A minibinder against a DUF302 domain-containing protein

Target, a DUF302 domain-containing protein: MTGMRKTLKATLAEARAQVEAALKEEGFGILTEIDVAATLKAKLGLEKPPYLILGACNPNLAARALEALPEIGLLLPCNVVLREAEEGVEVLIQDPKEMFRVLPEATQRALAPVAEEARTRLSRALSRL

Starting binder: SAERLVEEYESFLANGETPSKEEAARIFDELLRAFDNPGEITEREESLGIAFLSFVMLSLKAS

Folding the sequences together gives this model.
């Protein structure tokens, strides 16, 4: 699998709204939003195409992950990239199972139910876009 | 390459370091290029690349 990606024939504003609604149906709220292009312009004076990172969090899943490993917060929330593409906006969703593979094997086993649930819900959200 | 970007991210985390402004600009461009070639990166590299991008951008905002 090449990751969780989909290109939407939409403006960035439309795609952002659609992604937020789809994530909400799966229990994910948006905790953070980074306007990458605006940040690079403000901090570095660079002109880059439209590019957003949303930090998505399902509170129930996050709580379960934090109970299993308190320092997991360094790998949370789940990031969602929205970026300009030739014919619309590409959405890329971070796969929590792949993220957790940096952890010790025993910790991965403890987190596996949470990671699989998160991935299943994120995949469903993506499929509805 | 995406493998080098993942190693770089892991190094920043292990050392408790953040990228310089010049490094942030380079990392963004390299990640953008990696995402433009999905057949050339693994699912793990893609996910860690997205996390690295978020890490870099948060570091920039804080600077």
């Amino acid at each position: 699998m090449t990751g969780m990606r989909k290109t939407l024939k939409a403006t960035l504003a439309e795609a952002r709204a659609q992604v937020e609604a789809a994530l909400k149906e799966e229990g994910f709220g948006i905790l953070t939003e980074i306007d990458v292009a605006a940040t690079l312009k403000a901090k570095l004076g660079l002109e880059k195409p439209p590019y957003l990172i949303l930090g998505a969090c399902n509170p129930n899943l996050a709580a379960r992950a934090l109970e299993a490993l308190p320092e997991i917060g360094l790998l949370l929330p789940c990031n969602v990239v929205l970026r300009e593409a030739e014919e619309g906006v590409e959405v890329l969703i971070q796969d929590p199972k792949e993220m957790f593979r940096v952890l010790p094997e025993a910790t991965q086993r403890a987190l596996a139910p949470v990671a699989e649930e998160a991935r299943t819900r994120l995949s469903r959200a993506l499929s509805r876009l | 390459s995406a493998e080098r970007l993942v190693e770089e991210y892991e190094s920043f985390l292990a050392n408790g370091e953040t990228p310089s402004k010049e490094e942030a600009a380079r990392i963004f461009d390299e990640l953008l290029r990696a995402f433009d070639n999905p057949g050339e990166i693994t699912e793990r590299e893609e996910s860690l690349g997205i996390a690295f991008l978020s890490f870099v951008m948060l570091s920039l905002k804080a600077s």

All structures and outcomes here were computed rather than measured, and real binding may differ from these predictions.

Following four substitutions in the binder, F to A at position 28, D to Y at 29, E to T at 43 and S to P at 54, the complex showed severely impaired predicted binding. The candidate could not be placed reliably on the target. F28 had rested against target V36, L40, K48 and Y51, D29 had paired with target K48, and S54 had hydrogen-bonded to target N79. Losing the ring and putting proline in helix 3 were both plausible causes, though neither was tested alone.

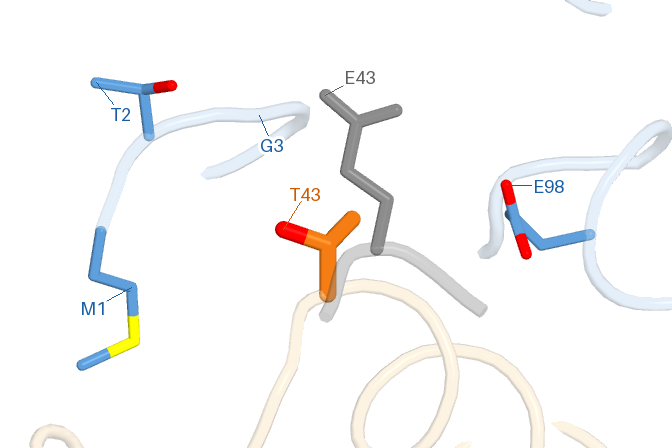
E to T at binder position 43 near target M1, T2, G3 and E98, with the old side chain gray, the new one orange and target residues blue. Here and below, any dashes link polar atoms that lie close in one sampled model; the discussion ignores those that don't recur across predictions.

The D to Q change at position 36 was predicted to hurt binding. The aspartate, in helix 2, had formed a salt bridge with target R83. Glutamine only grazed that arginine, and binder F35 lost its backbone hydrogen bond to it, suggesting that the negative charge helped secure this end of the helix.

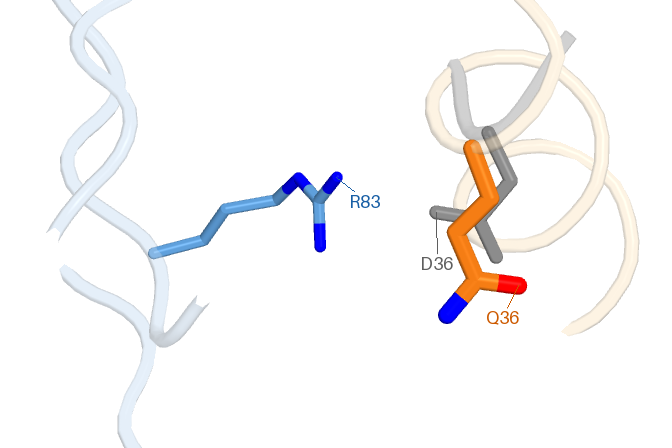
D to Q at position 36, beside target R83.

Owing to E to K at position 10, E to D at 46, L to I at 53 and L to Y at 58, the modelled complex weakened sharply. No dependable binding mode emerged. Three helix 3 contacts were at stake together: E46 with target R5, L53 with target Y51 and I53, and L58 with target I34.

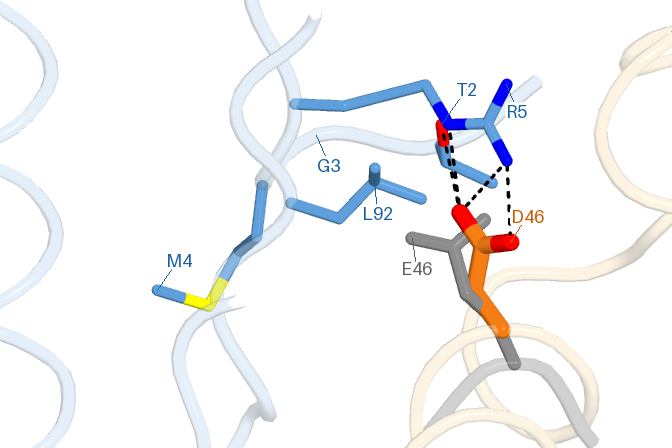
E to D at position 46, near target R5 and L92.

Set against the baseline, still the starting design, the candidate with K to L at position 61 was predicted to bind about the same. Leucine kept the contact with target T39 and reached target I34, while the backbone hydrogen bond to target K43 passed to binder L60. Binder S54 lost touch with target I53, so gains and losses apparently cancelled, and the substitution was not kept.

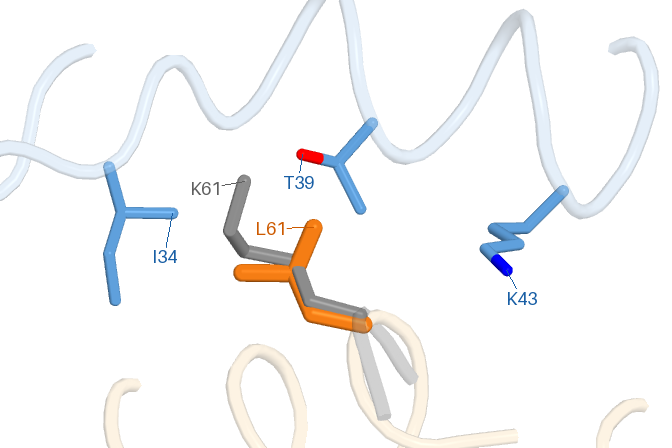
K to L at position 61, with target I34, T39 and K43.

In comparison to the baseline, the binder carrying S to K at position 47 showed a large loss of predicted affinity. This helix 3 serine had hydrogen-bonded to the backbone of target D95, and with lysine the binder found no convincing placement. A small residue so close to the target's main chain probably left little room for a long, charged replacement.

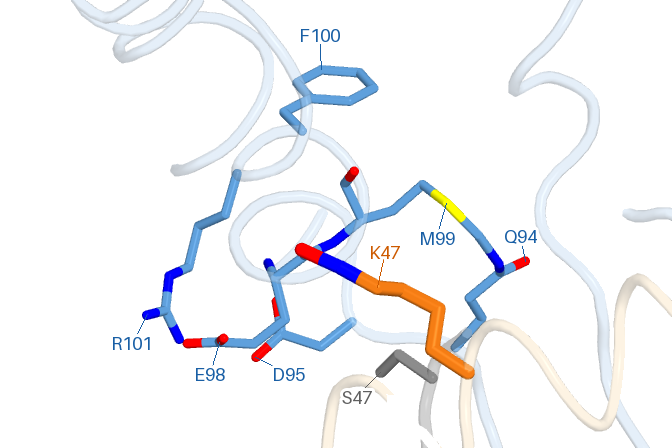
S to K at position 47, near target Q94, D95, E98 and M99.

The next candidate combined S to I at position 47, L to E at 58, L to Y at 60 and K to L at 61, and was expected to bind far more weakly than the baseline. Its position on the target was uncertain. Leucine at 61 had been tolerated alone, which pointed toward the others. Isoleucine removed the hydroxyl at 47, glutamate put a charge where leucine had met target I34, and tyrosine added bulk where L60 had fitted against target T39, K43 and L44.

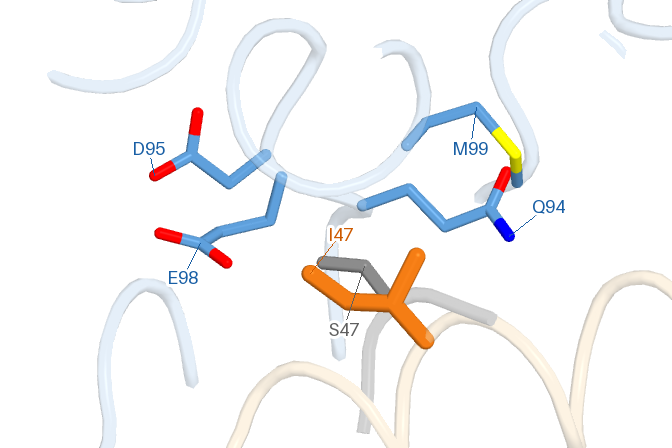
S to I at position 47, near target Q94, D95, E98 and M99.

Following P to M at position 38, L to F at 53, L to I at 60 and K to P at 61, predicted binding was greatly impaired. The loop proline had leaned on target R5, and both leucines had met largely hydrophobic surfaces. Reshaping these contacts, or disturbing the end of helix 3 with proline, could have been responsible, but there was no trustworthy complex to inspect.

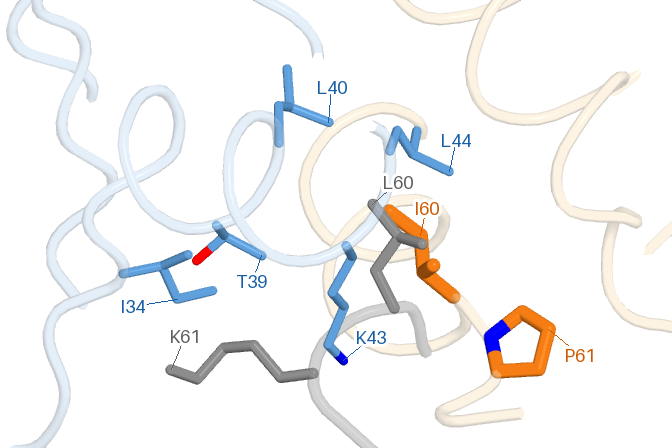
L to I at position 60 and K to P at 61, near target T39, K43 and L44.

Changing R to D at position 44 hurt modelled binding. The arginine, early in helix 3, had touched target E98 while lying near the like-charged target R101. Aspartate relieved that repulsion but still lay against E98, and an acid was presumably a poor partner for another acid.

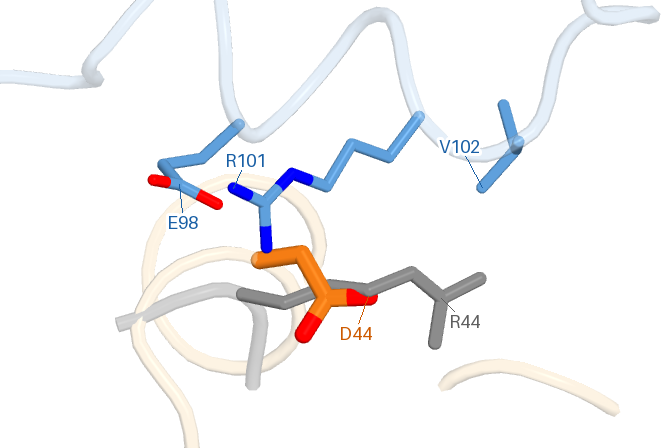
R to D at position 44, with target E98, R101 and V102.

With I to Y at position 41, the predicted complex weakened greatly. This loop residue went from brushing target R5 to brushing target T2. Elsewhere, binder F35 gained contact with target Y51 and R83, while binder I50 lost target L92 and binder M57 lost target T39. The binder may have shifted, but these contacts did not explain so large a loss.

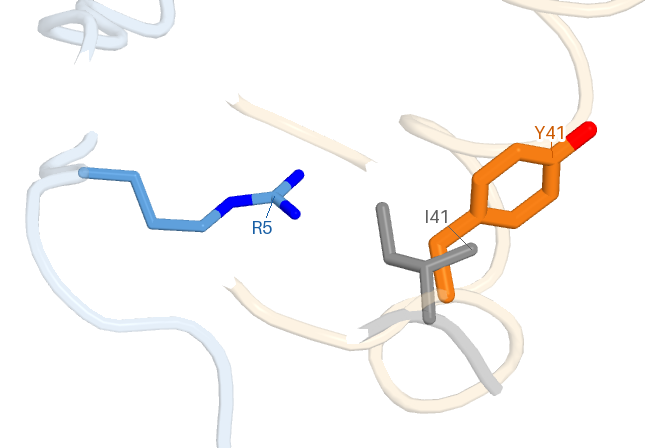
I to Y at position 41, near target R5.

Against the baseline, the candidate with R to Y at position 44 was predicted to bind tighter. Where arginine had met target E98, tyrosine lay against target R101 and V102. Taken with the aspartate result, this suggested that a patch bearing both charges suited a neutral ring, able to cover nonpolar surface without repelling either. Y44 entered the baseline.

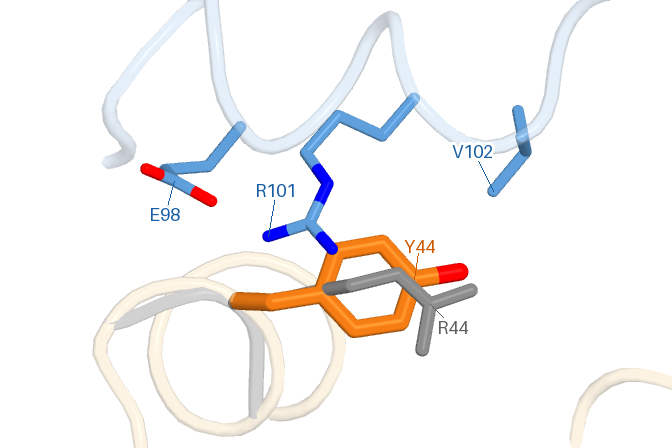
R to Y at position 44, with target E98, R101 and V102.

Compared with that baseline, the binder carrying L to D at position 32 showed a large gain in predicted affinity. In helix 2, leucine had simply rested against target Y51 and R83. Aspartate stayed against Y51 and hydrogen-bonded to it, and the residue added a salt bridge and a backbone hydrogen bond to R83. The carboxylate seemed to satisfy polar groups that leucine could only cover. Binder E46 fitted less closely against target R5 but kept its salt bridge, and D32 was carried forward with Y44.

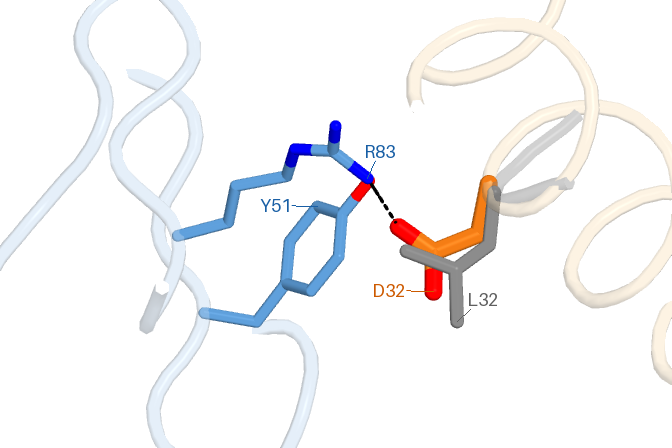
L to D at position 32, with target Y51 and R83.

A candidate with D to M at position 36, S to V at 47, L to F at 53 and L to F at 60 was computed to bind far more weakly than the baseline. It had no well-defined docking. The substitutions removed the groups through which D36 and S47 had engaged target R83 and D95 and enlarged two interface leucines, so the blame could not be apportioned.

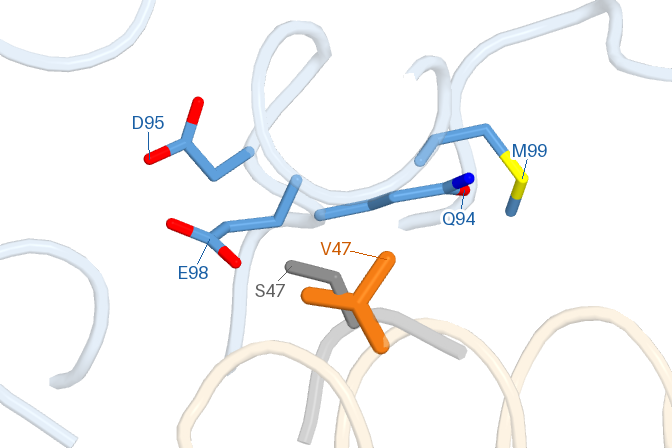
S to V at position 47, near target Q94, D95, E98 and M99.

Following F to H at position 28, P to W at 38, E to R at 43 and L to F at 58, the complex showed much poorer predicted binding. H28 and W38 kept their predecessors' partners, although histidine may have been too polar for target V36 and L40. R43 exchanged repulsion from target D95 and E98 for proximity to target R119, F58 hardly reached target I34, and binder D32 lost its hydrogen bond to target Y51. Any of these could have contributed.

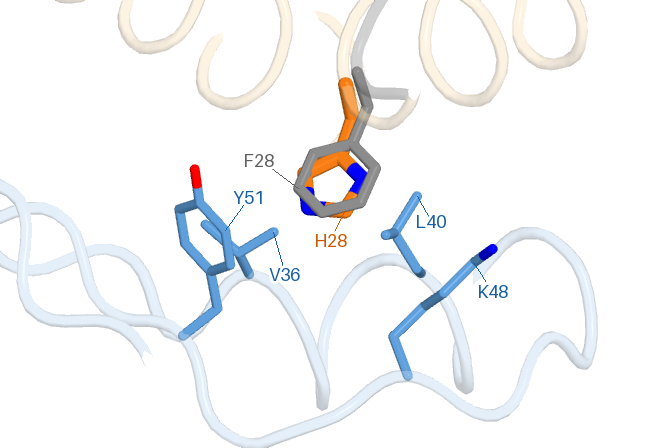
F to H at position 28, among target V36, L40, K48 and Y51.

Together, E to S at position 43, Y to P at 44, E to R at 46 and L to V at 48 hurt predicted binding badly. S43 gained a hydrogen bond to target E98, but P44 gave up target R101 and V102, and the shorter V48 withdrew from target V102 and scarcely met M99. R46 turned a salt bridge with target R5 into a like-charge encounter, and binder P38 lost that arginine too. Lost surface and repulsion probably acted together.

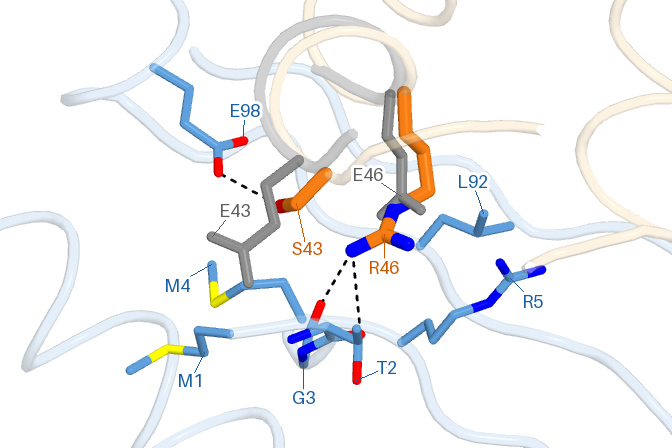
E to R at position 46 and E to S at 43, near target R5, L92 and E98.

Owing to K to W at position 21, E to D at 46, L to F at 48 and L to M at 58, the modelled complex weakened greatly. W21 spread from target L44 onto T39 and K43, M58 added target T32, and F48 kept the same partners. However, the shorter D46 no longer held target R5, nor did binder P38, and binder D32 and F35 lost hydrogen bonds to target Y51 and R83, respectively. Broader contact apparently did not repay the polar losses.

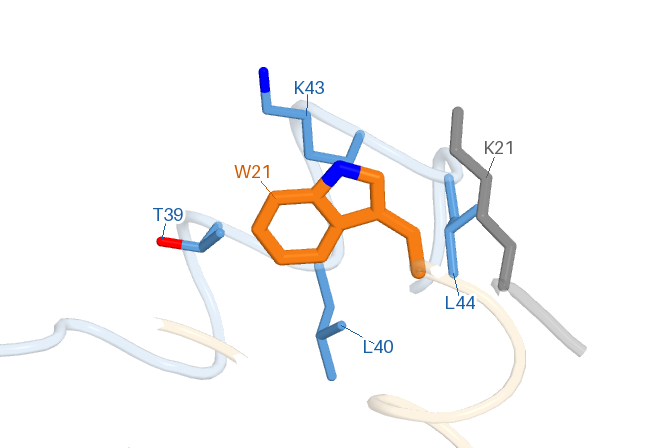
K to W at position 21, with target T39, L40, K43 and L44.

Versus the baseline, the candidate with S to T at position 54 was expected to bind about equally. Threonine touched target N79 but lacked serine's hydrogen bond to it and its contact with target I53. Binder E46 reached target L92 and binder S47 gained a backbone hydrogen bond to target Q94, perhaps compensating. The baseline retained serine.

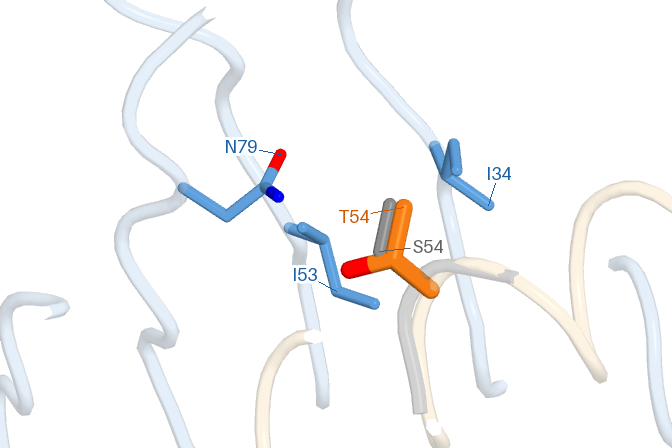
S to T at position 54, with target I34, I53 and N79.

Relative to the baseline, the binder carrying S to T at position 20, E to D at 43, A to D at 51 and K to L at 61 showed essentially no change in predicted affinity. Position 20 stayed out of steady contact. D43 hydrogen-bonded to the backbone of target G3, D51 and binder S47 bonded to target Q94, and L61 met target T39. In return, binder L48 lost target V102 and binder S54 lost target I53 and N79. This seemingly even trade was not adopted.

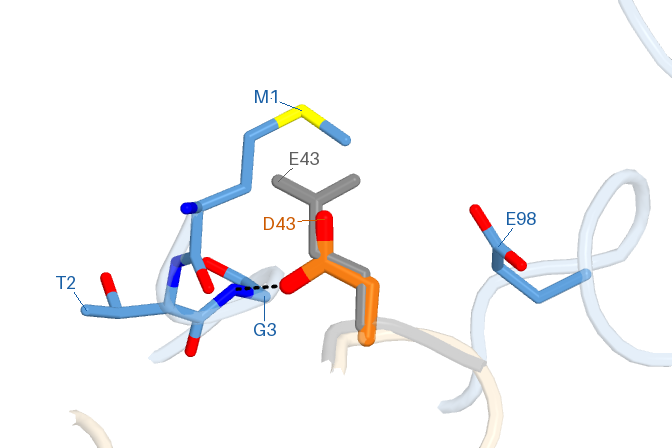
E to D at position 43, near target M1, T2, G3 and E98.

A candidate with E to L at position 10, E to Q at 46, L to H at 58 and K to E at 61 was predicted to bind more strongly than the baseline. L10 gave helix 1 a hydrophobic contact with target V102, where glutamate had made no lasting one. Q46 replaced the salt bridge to target R5 with a hydrogen bond and touched target L92, H58 added target T32 to I34, and E61 kept the backbone bond to target K43. Binder E43 also gained a hydrogen bond to the backbone of target G3. No substitution could be credited alone, and all four were kept.

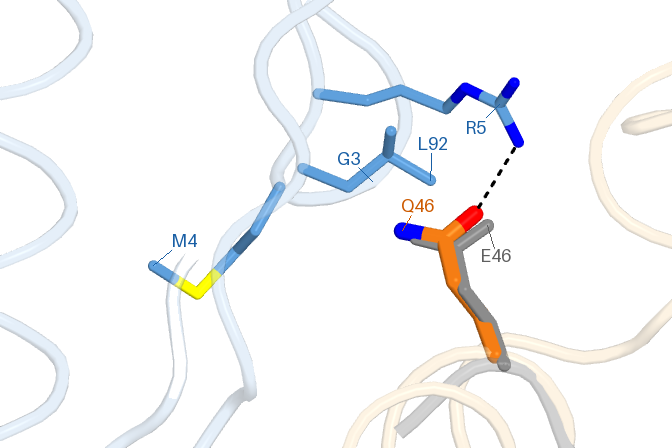
E to Q at position 46, near target R5 and L92.

That candidate was the best overall. Carrying L10, D32, Y44, Q46, H58 and E61, it had a confidently modelled interface and was predicted to bind far better than the start.

Final binder: SAERLVEEYLSFLANGETPSKEEAARIFDELDRAFDNPGEITEYEQSLGIAFLSFVMHSLEAS

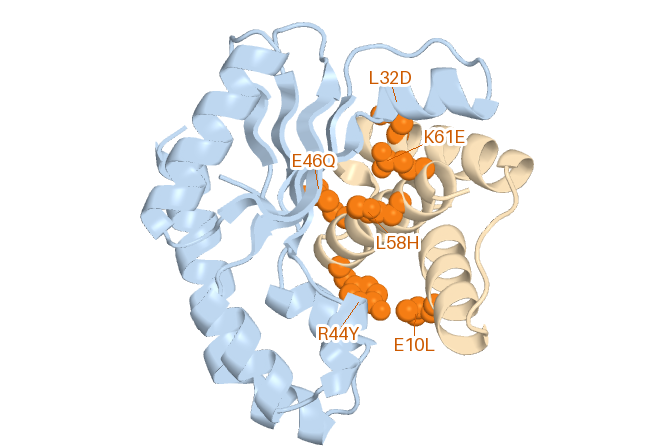
The final complex, with the target pale blue, the binder pale orange and side chains that differ from the start as orange spheres.

The predictions favored an interface carried by binder helices 2 and 3. Its hydrophobic contacts set F28, L53, M57 and L60 against the target surface around V36, L40, L44, Y51 and I53, I50 against target V81 and L92, and L48 and A51 against target M99. The clearest preferences were for acids at binder positions 32 and 36 facing target R83, a neutral aromatic at 44 over target R101 and V102, and a small hydrogen-bonding serine at 47. Glutamate or glutamine at 46 could engage target R5, and leucine at 10 and histidine at 58 belonged to a favorable combination. Position 61 was permissive, and 54 accepted serine or threonine.

The predictions disfavored lysine at binder position 47, aspartate at 44, tyrosine at 41 and loss of the charge at 36. Less certainly, because these came in combinations, they argued against branched residues at 47, prolines in helix 3, aspartate or arginine at 46, replacing F28 or L53, and adding bulk at the expense of the polar contacts with target R5, Y51 and R83.